# Reading a nanobody's interface with a dehydratase

The starting design is a nanobody whose three binding loops, CDR1, CDR2 and CDR3, lie across a largely hydrophobic patch on a dehydratase from Xanthomonadaceae. All structures and all shifts in binding described here come from computation, and none has been checked by experiment.

The target sequence: MTTVQGAFSIGADHPCLPGHFPGNPLVPGVVILDRVVAVLEAHHGTLGRLRFPQVKFVQPLRPGEAARVTLEPLPGDSPRWRFRVERDATLLASGDVAADAMVAA

The starting nanobody: QVQLQESGGGSVQPGGSLTLSCAASGYTDGILMMGWFRQAPGKENEGVAAIDFPFGSTTYADSVKGRFTISRDNAKDTVYLRMNSLKPEDTAIYYCASQGKENVRFGKFYYWGQGTQVTVSS

Predicted starting complex, target first:
């Protein structure tokens, strides 16, 4: 069982959506999940299609705030991890992320 | 899976108003964001407005800020685009689109409606 950890922050001028939608005061949930994928792939390399079968958003993340991602592998036939996104000791989001299969590099 | 249906398009004089709506149906509990895009003849697809479902944050293109308002019915997976002070350059086909939990890797809007025409001319 190998726990994966990483950190991220989203700048205030980050292009969170196609077409450059600046000025969003909160980091969108989809951007938070995109960063969870980035932390996972930094450890495991490129993964195929990723799904989030379970997601709970608890508190918002604001631009400039540092967040920590923790992923714990879950038992089973398919690659699956439990993730948590935290600001300090505060839970921001949690759930599961799953891949169809590992992609060889 | 998810189906998106736009309505509310039409013709209006400059300075007029229209409200577009987009109803999502099918498997909608995976939706994390919905937005509006537009494409005028001979132009690239342009993001207009978007709303984040978990926290309700809204975002607007600079060209429509202050004139357009995106909103959501919290009890439904329906979003609205209220368009005020319309200009001829707002003439375009407006598309509703959604992002969800199925492919977050690139932040792409995965499901698209068929579009509704907005025409602003005298």
């Amino acid at each position: 069982m190998t726990t994966v950890q990483g950190a991220f922050s989203i700048g205030a001028d980050h292009p969170c959506l196609p077409g450059h939608f600046p000025g969003n005061p909160l980091v969108p949930g989809v951007v938070i999940l995109d960063r969870v994928v980035a932390v996972l792939e930094a450890h495991h390399g490129t993964l195929g299609r990723l799904r989030f079968p379970q997601v709970k958003f608890v508190q918002p993340l604001r631009p400039g705030e540092a967040a920590r991602v923790t992923l714990e592998p879950l038992p089973g036939d398919s690659p699956r991890w439990r993730f948590r996104v935290e600001r300090d000791a505060t839970l921001l989001a949690s759930g599961d992320v799953a891949a169809d299969a590992m992609v060889a590099a | 899976q998810v189906q998106l249906q736009e309505s509310g398009g039409g013709s209006v004089q400059p300075g007029g108003s229209l409200t577009l709506s987009c109803a999502a149906s099918g498997y909608t509990d995976g939706i994390l964001m919905m937005g509006w895009f537009r494409q005028a003849p001979g132009k690239e697809n342009e993001g207009v407005a978007a709303i984040d479902f978990p926290f309700g944050s809204t975002t607007y293109a600079d060209s429509v800020k202050g004139r357009f308002t995106i909103s959501r019915d919290n009890a439904k997976d329906t979003v609205y685009l209220r368009m005020n002070s319309l200009k001829p350059e707002d003439t375009a086909i407006y598309y509703c689109a959604s992002q969800g939990k199925e492919n977050v890797r690139f932040g792409k809007f995965y499901y698209w409606g068929q579009g509704t025409q907005v025409t602003v001319s005298s």

Numbering runs sequentially along each chain, with no antibody scheme, and residues belong to the nanobody unless marked as the target's. CDR1 covers target Leu17, Pro28, Val30 and Phe57. CDR2 meets target Pro28, Gly29 and the stretch from Phe57 to Pro60, while CDR3 reaches the target's helix around Leu33 and Glu41 and the nearby Phe52. Each variant is built on, and compared with, the best design so far, called the reference.

## The charged contacts

Asp52 in CDR2 rests on target Pro28 and hydrogen-bonds to the backbone of target Gly29. Ser57 grazes target Asn24 and Leu26, and Arg105 in CDR3 forms a salt bridge with target Glu41. Is the nanobody a worse binder after Asp52Gly, Ser57Phe and Arg105His? Yes, it is predicted to bind far worse, with no reliable pose. Glycine has no side chain to bond with and histidine is shorter than arginine and mostly uncharged, so both polar links are probably lost.

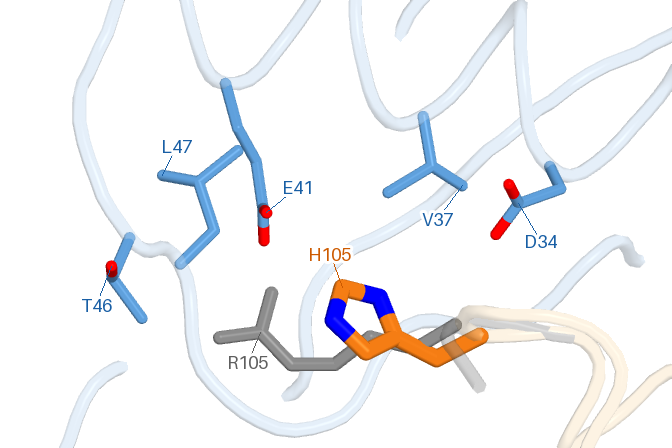
Arg105His near target Asp34, Val37 and Glu41, with the old side chain in gray, the new one in orange and target residues in blue. Here and below, any dashes link polar atoms that lie close in one sampled model; a bond that most other predictions lack is treated as absent in the text.

Val104 in CDR3 touches target Leu33 and Phe52. What does Val104Leu do to affinity when joined by Asp52His and Arg105Tyr? It sharply reduces predicted affinity, and the binding geometry becomes uncertain. Rings may be poor substitutes for the two charged groups, though the larger leucine could also contribute.

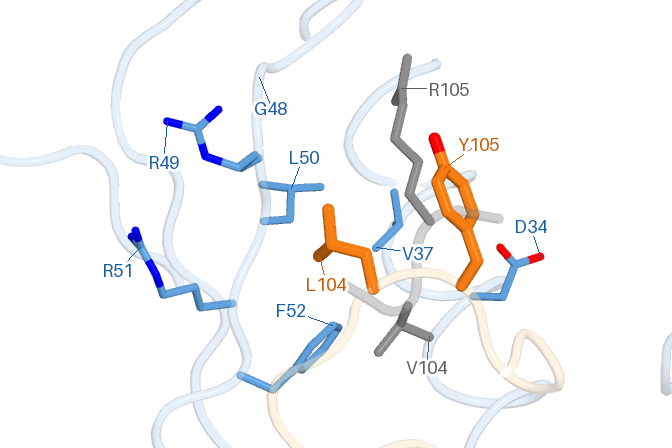
Val104Leu and Arg105Tyr, laid onto the reference pose, near target Asp34, Val37 and Phe52.

## The hydrophobic patch and its rim

In CDR1, Leu32 lies against target Val30 and Phe57, and Met33 against target Leu17, Pro28 and Val30. Gly107 in CDR3 has no lasting contact. True or false: the Leu32Thr, Met33Leu, Gly107Ile variant binds less tightly than the reference? True, it is predicted to bind less tightly, and it finds no dependable pose. Threonine offers less greasy surface, and the branched newcomers may fit awkwardly around target Val30.

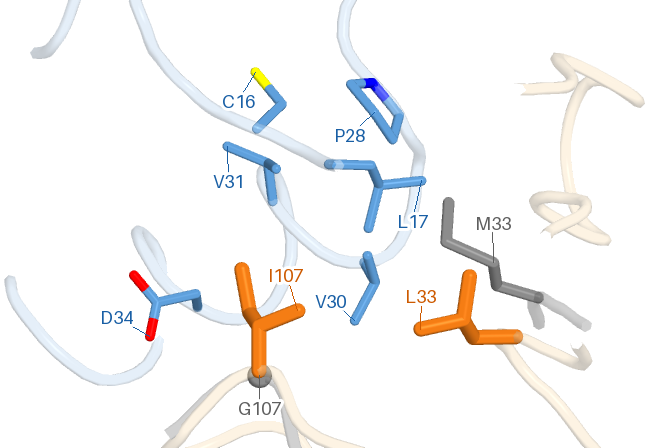
Gly107Ile and Met33Leu near target Leu17, Pro28 and Val30.

Across the patch from Leu32, Lys101 in CDR3 pairs backbones with target Phe52 and leans on that residue and target Val55. Phe109 touches target Leu17. Is the Leu32Trp, Lys101Tyr, Phe109Leu variant predicted to be the better binder? No, it is predicted to be much worse, and its placement is unresolved. Two bulky rings may overcrowd the patch.

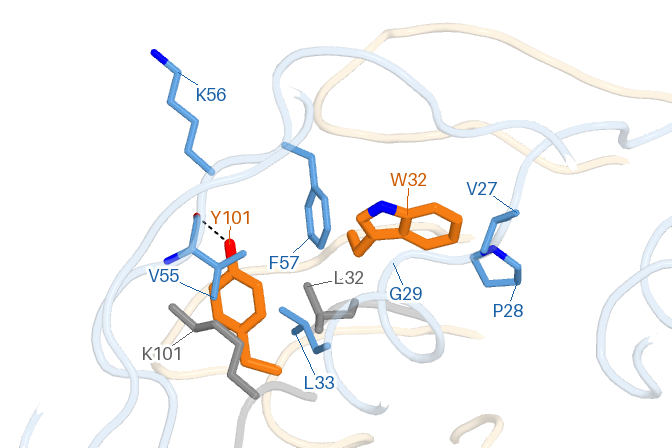
Lys101Tyr and Leu32Trp near target Leu33, Val55 and Phe57.

Pro54 in CDR2 sits against target Phe57, and Asn103 in CDR3 brushes target Leu50. Assume Pro54Lys, Asn103His and Phe109Val are introduced. Is binding predicted to drop? Yes, steeply, with no convincing pose. Swapping a rigid, nonpolar proline for a flexible, charged lysine is one plausible cause among the three.

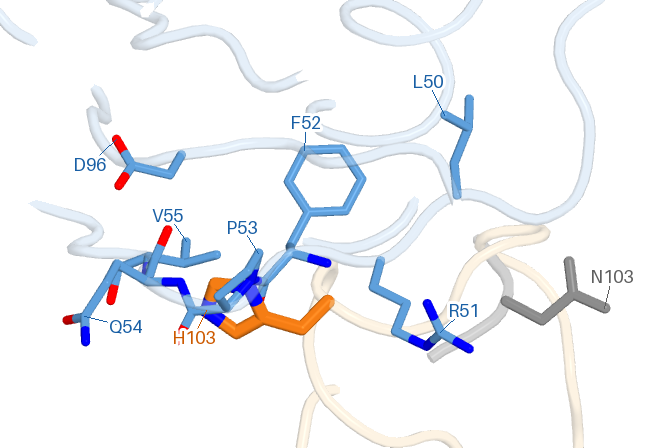
Asn103His, laid onto the reference pose, near target Leu50, Arg51 and Phe52.

Thr58 in CDR2 only skims target Asn24. Suppose we claim that Thr58Lys makes a better binder: agree or disagree? Disagree, as predicted binding is about equal, and the reference stays. The lysine has no steady partner, and Phe55 slips off target Leu26 at no apparent cost. Position 58 probably faces mostly solvent.

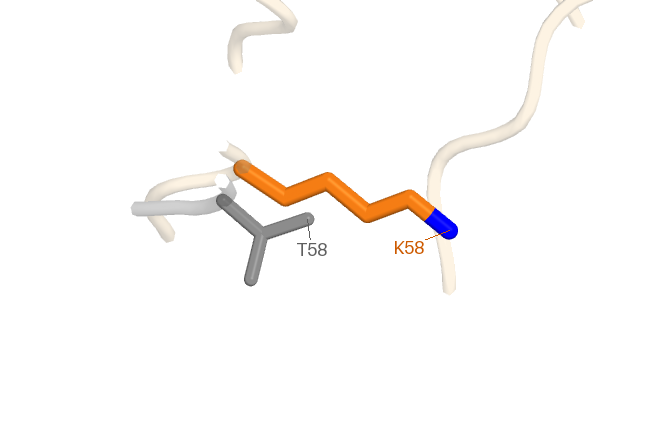
Thr58Lys, with no target residue close enough to draw.

In CDR3, Gln99 touches target Val30, while Gly100 and Gly107 make no steady contact. Is the nanobody a worse binder after Gln99Ile, Gly100Thr and Gly107Ala? No, it is predicted to bind better, and this variant becomes the reference. Ile99 keeps the contact with target Val30, Ala107 adds its own, and Thr100 stays clear of the target. A more hydrophobic cover for the valine may help, as may a stiffer loop with fewer glycines, but the effects cannot be separated.

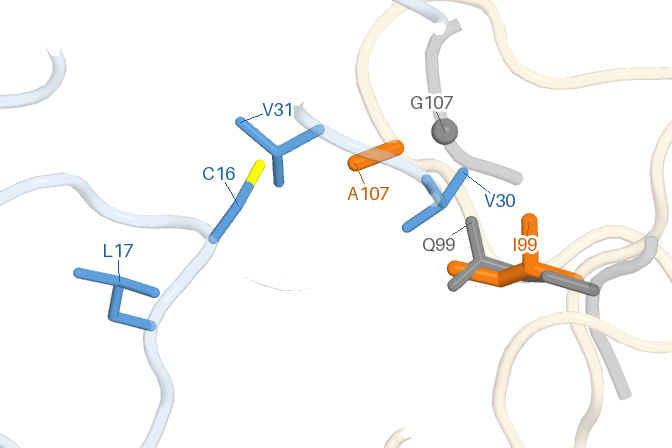
Gly107Ala and Gln99Ile near target Leu17, Val30 and Val31.

## Along the target's helix

In this reference, Arg105 bonds to the backbone of target Gly48 as well as to target Glu41. Asp52 still holds target Gly29, and Glu102 grazes target Arg49 and Leu50. What do Asp52Leu, Glu102Asp and Arg105Leu do to affinity? They lower it greatly in the prediction, leaving no trustworthy pose. Leucine side chains cannot hydrogen-bond, which likely matters more than shortening a peripheral glutamate.

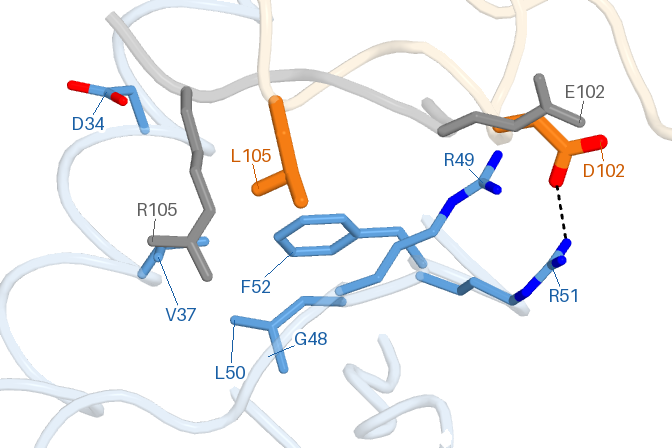
Arg105Leu and Glu102Asp near target Val37, Gly48 and Arg49.

Ile99 covers target Val30, Glu102 sits at the rim, and Phe106 hydrogen-bonds through its backbone to target Asp34. True or false: Ile99Val, Glu102Pro and Phe106Tyr together loosen binding? True, predicted binding is far weaker, and no clear pose emerges. Proline may distort CDR3, and valine has less reach than isoleucine.

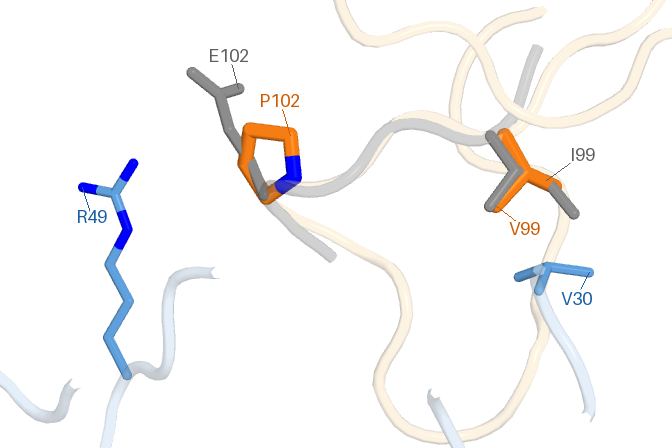
Glu102Pro and Ile99Val near target Val30 and Arg49.

The next variant combines Asp52Asn, Pro54Gln and Ile99Val, at positions touching target Gly29, Phe57 and Val30 respectively. Is it predicted to be the better binder? No, it comes out far worse and cannot be placed with confidence. The mutations look mild, but losing a charge, a rigid ring and a methyl group together may loosen the center of the interface.

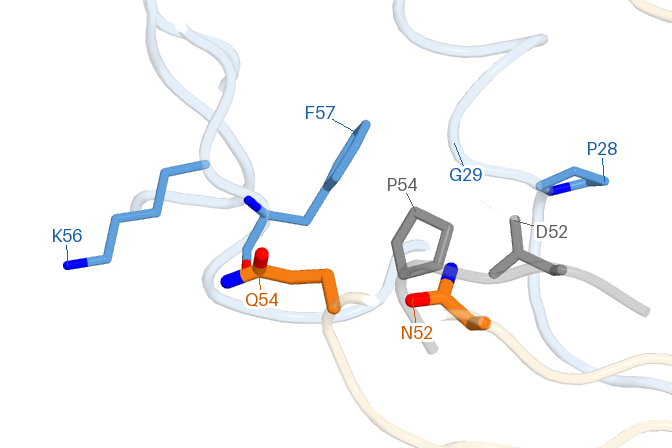
Pro54Gln and Asp52Asn near target Pro28, Gly29 and Phe57.

Leu32 now touches target Val30, Leu33 and Phe57, with Ile99 also on that valine and Phe106 bonded to target Asp34. If Leu32Ser, Ile99Met and Phe106Asn go in, is binding predicted to drop? Yes, by a lot, and the pose is in doubt. A small polar serine would probably leave a gap over the hydrophobic patch, though it is not tested alone.

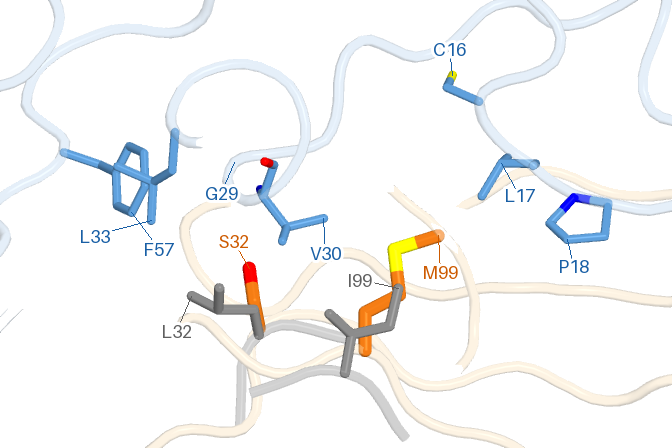
Leu32Ser and Ile99Met near target Val30, Leu33 and Phe57.

## The far end of CDR3

Phe109 has no steady contact in the current reference. Would you agree that Phe109Trp makes a better binder? The prediction disagrees: it binds worse. The tryptophan only brushes target Leu17, so in this setting it seems to add bulk without a useful fit.

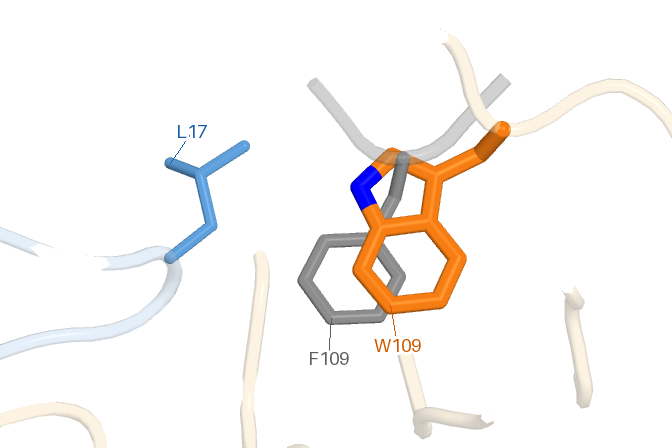
Phe109Trp beside target Leu17.

Arg105 links to target Glu41 and Gly48. Is the nanobody a worse binder after Arg105Thr alone? Yes, it is predicted to bind worse. Threonine makes neither bond and merely skims target Gly48, Arg49 and Leu50. Val104 and Ala107 lose target Val30, while Met33 gains it, Lys65 meets target His20 and Asn103 meets target Arg49. The long, charged arginine appears to hold the loop in position.

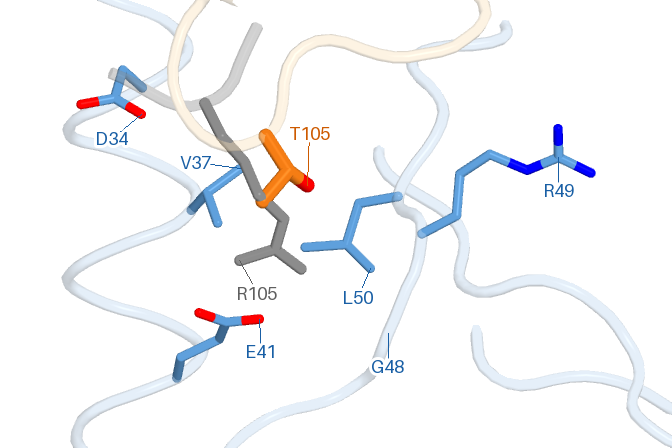
Arg105Thr near target Glu41, Gly48, Arg49 and Leu50.

Phe106 engages target Asp34 through its backbone. What does Phe106Gly do to affinity? It raises predicted affinity, and the variant becomes the reference. The hydrogen bond survives, so the contacts do not explain the gain. Perhaps dropping an unused ring lets the loop settle more comfortably.

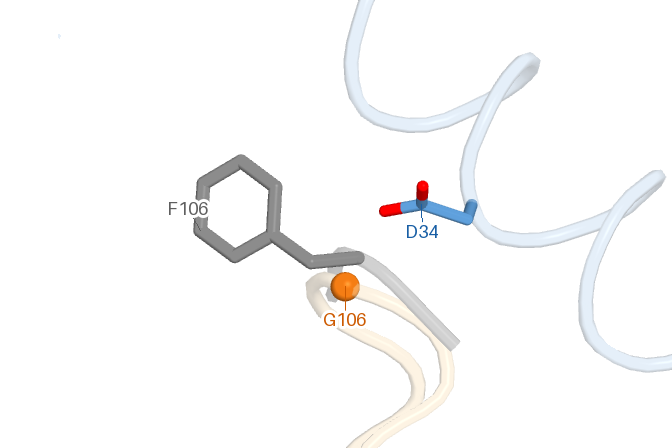
Phe106Gly beside target Asp34.

Tyr27 in CDR1 has no steady contact, Arg105 keeps both its bonds, and Phe109 now grazes target Phe21. True or false: the Tyr27Ile, Arg105Asp, Phe109Leu variant binds less tightly? True, far less tightly by prediction, with no settled pose. Aspartate puts a negative charge near target Asp34 and Glu41, where repulsion is likely.

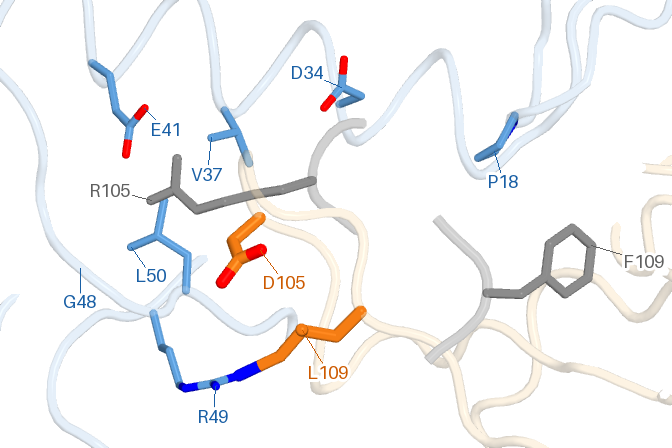
Arg105Asp and Phe109Leu near target Pro18, Asp34 and Glu41.

## The target's loop and strand

In CDR2, Ser57 lightly touches target Asn24 and Leu26, and Thr59 rests on target Leu17 and Phe21. Is a variant with Ser57Ile, Thr59Asn and Arg105Asn, the last at the salt bridge, predicted to be better? No, it is predicted to be far worse. Ile57 settles against target Leu26, and Asn59 keeps target Phe21 and bonds to target Asn24, but loses target Leu17. Asn105 only grazes target Asp34. The new contacts apparently cannot offset the losses, which include both arginine bonds.

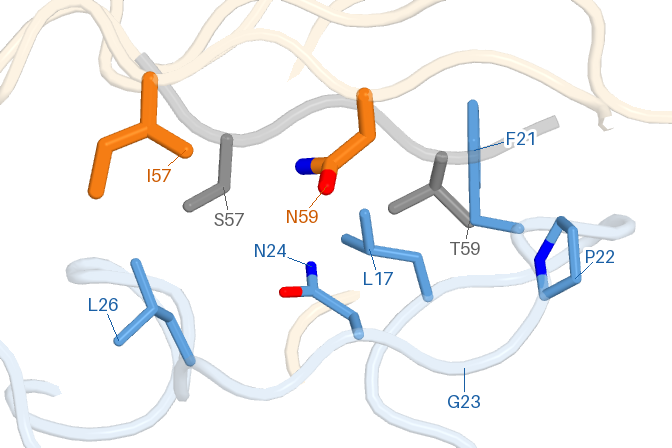
Thr59Asn and Ser57Ile near target Phe21, Asn24 and Leu26.

Pro54 meets target Phe57, Thr59 meets target Leu17 and Phe21, and Lys101 lies along target Phe52 and Val55. With Pro54Phe, Thr59Val and Lys101Glu, is binding predicted to drop? Yes, severely. Phe54 touches target Val55 and Phe57, and Val104 gains target Asp34. Glu101 still touches and bonds to target Phe52 but loses Val55, and Val59 only skims target Phe21. Leu32 loses its hold on the patch, suggesting that the larger ring at 54 displaces it.

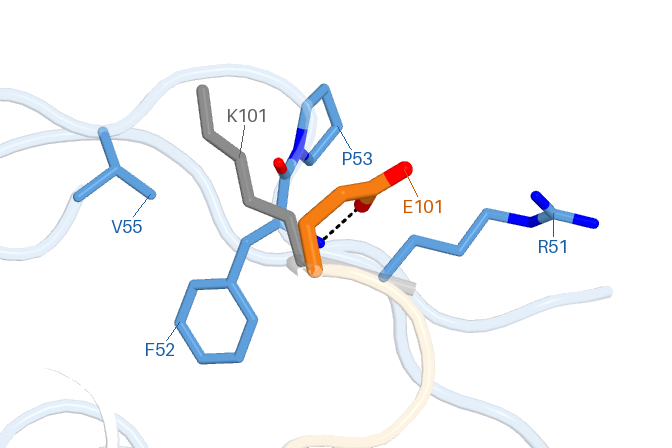
Lys101Glu near target Arg51, Phe52 and Val55.

Asp29 in CDR1 has no steady contact, Lys101 lies along target Phe52 and Val55, and Phe109 grazes target Phe21. Claim: Asp29Ser, Lys101Leu and Phe109Trp make a better binder. Agree or disagree? Agree, it is predicted to bind better, and it becomes the reference.

Ser29 stays out of contact. Leu101 gives up the backbone pairing but covers the same two hydrophobic residues, which plausibly suit it better than a lysine. Trp109 lies against target Pro18 and bonds to its backbone. Framework Gly47 pairs backbones with target Gly19, Ser57 closes onto target Leu26, and Arg105 adds target Val37. Since Phe109Trp alone was unfavorable earlier, it may depend on its neighbors, or the other mutations may supply the gain.

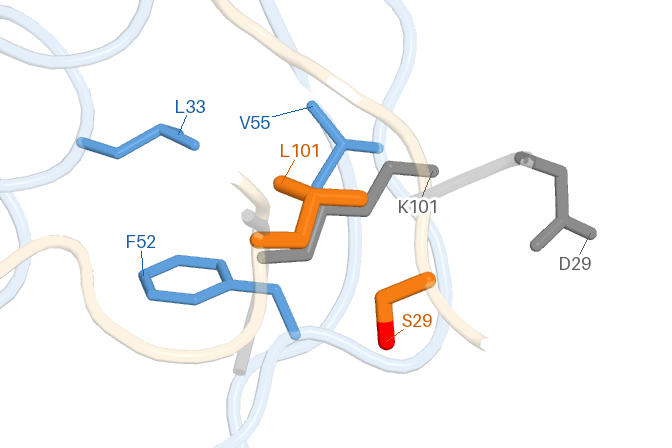
Lys101Leu and Asp29Ser, with target Leu33, Phe52 and Val55.

## What this target wants

That last variant is the best overall, carrying Asp29Ser, Gln99Ile, Gly100Thr, Lys101Leu, Phe106Gly, Gly107Ala and Phe109Trp. It is predicted to bind far better than the starting design, with moderate confidence in the modelled interface.

The final sequence: QVQLQESGGGSVQPGGSLTLSCAASGYTSGILMMGWFRQAPGKENEGVAAIDFPFGSTTYADSVKGRFTISRDNAKDTVYLRMNSLKPEDTAIYYCASITLENVRGAKWYYWGQGTQVTVSS

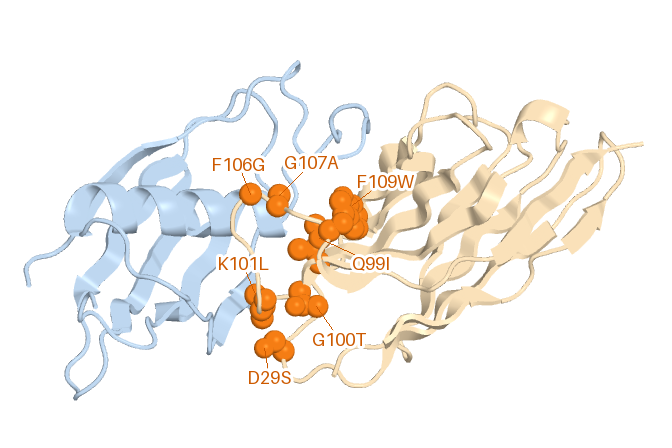
The final complex, with the target in pale blue, the nanobody in pale orange and side chains that differ from the start as orange spheres.

The predictions favor a close, nonpolar cover over target Val30, Leu33, Phe52, Val55 and Phe57, supplied by Leu32, Pro54, Ile99, Leu101, Val104 and Ala107. Met33 covers target Leu17 and Pro28, Phe55 extends along target Phe57 to Pro60, and Phe37, Ala50 and Thr59 surround target Phe21. Glycine is preferred to phenylalanine at 106, where the backbone does the bonding, and tryptophan at 109 fits only in some settings.

They also favor keeping a long, positive side chain at 105 for target Glu41 and a short acidic one at 52 for the backbone of target Gly29. The case for Arg105 is firmer, because Asp52 is never changed alone. The things to avoid are removing those charges and putting polar or oversized residues at 32 and 54, although the evidence at those two positions also comes only from combined mutations.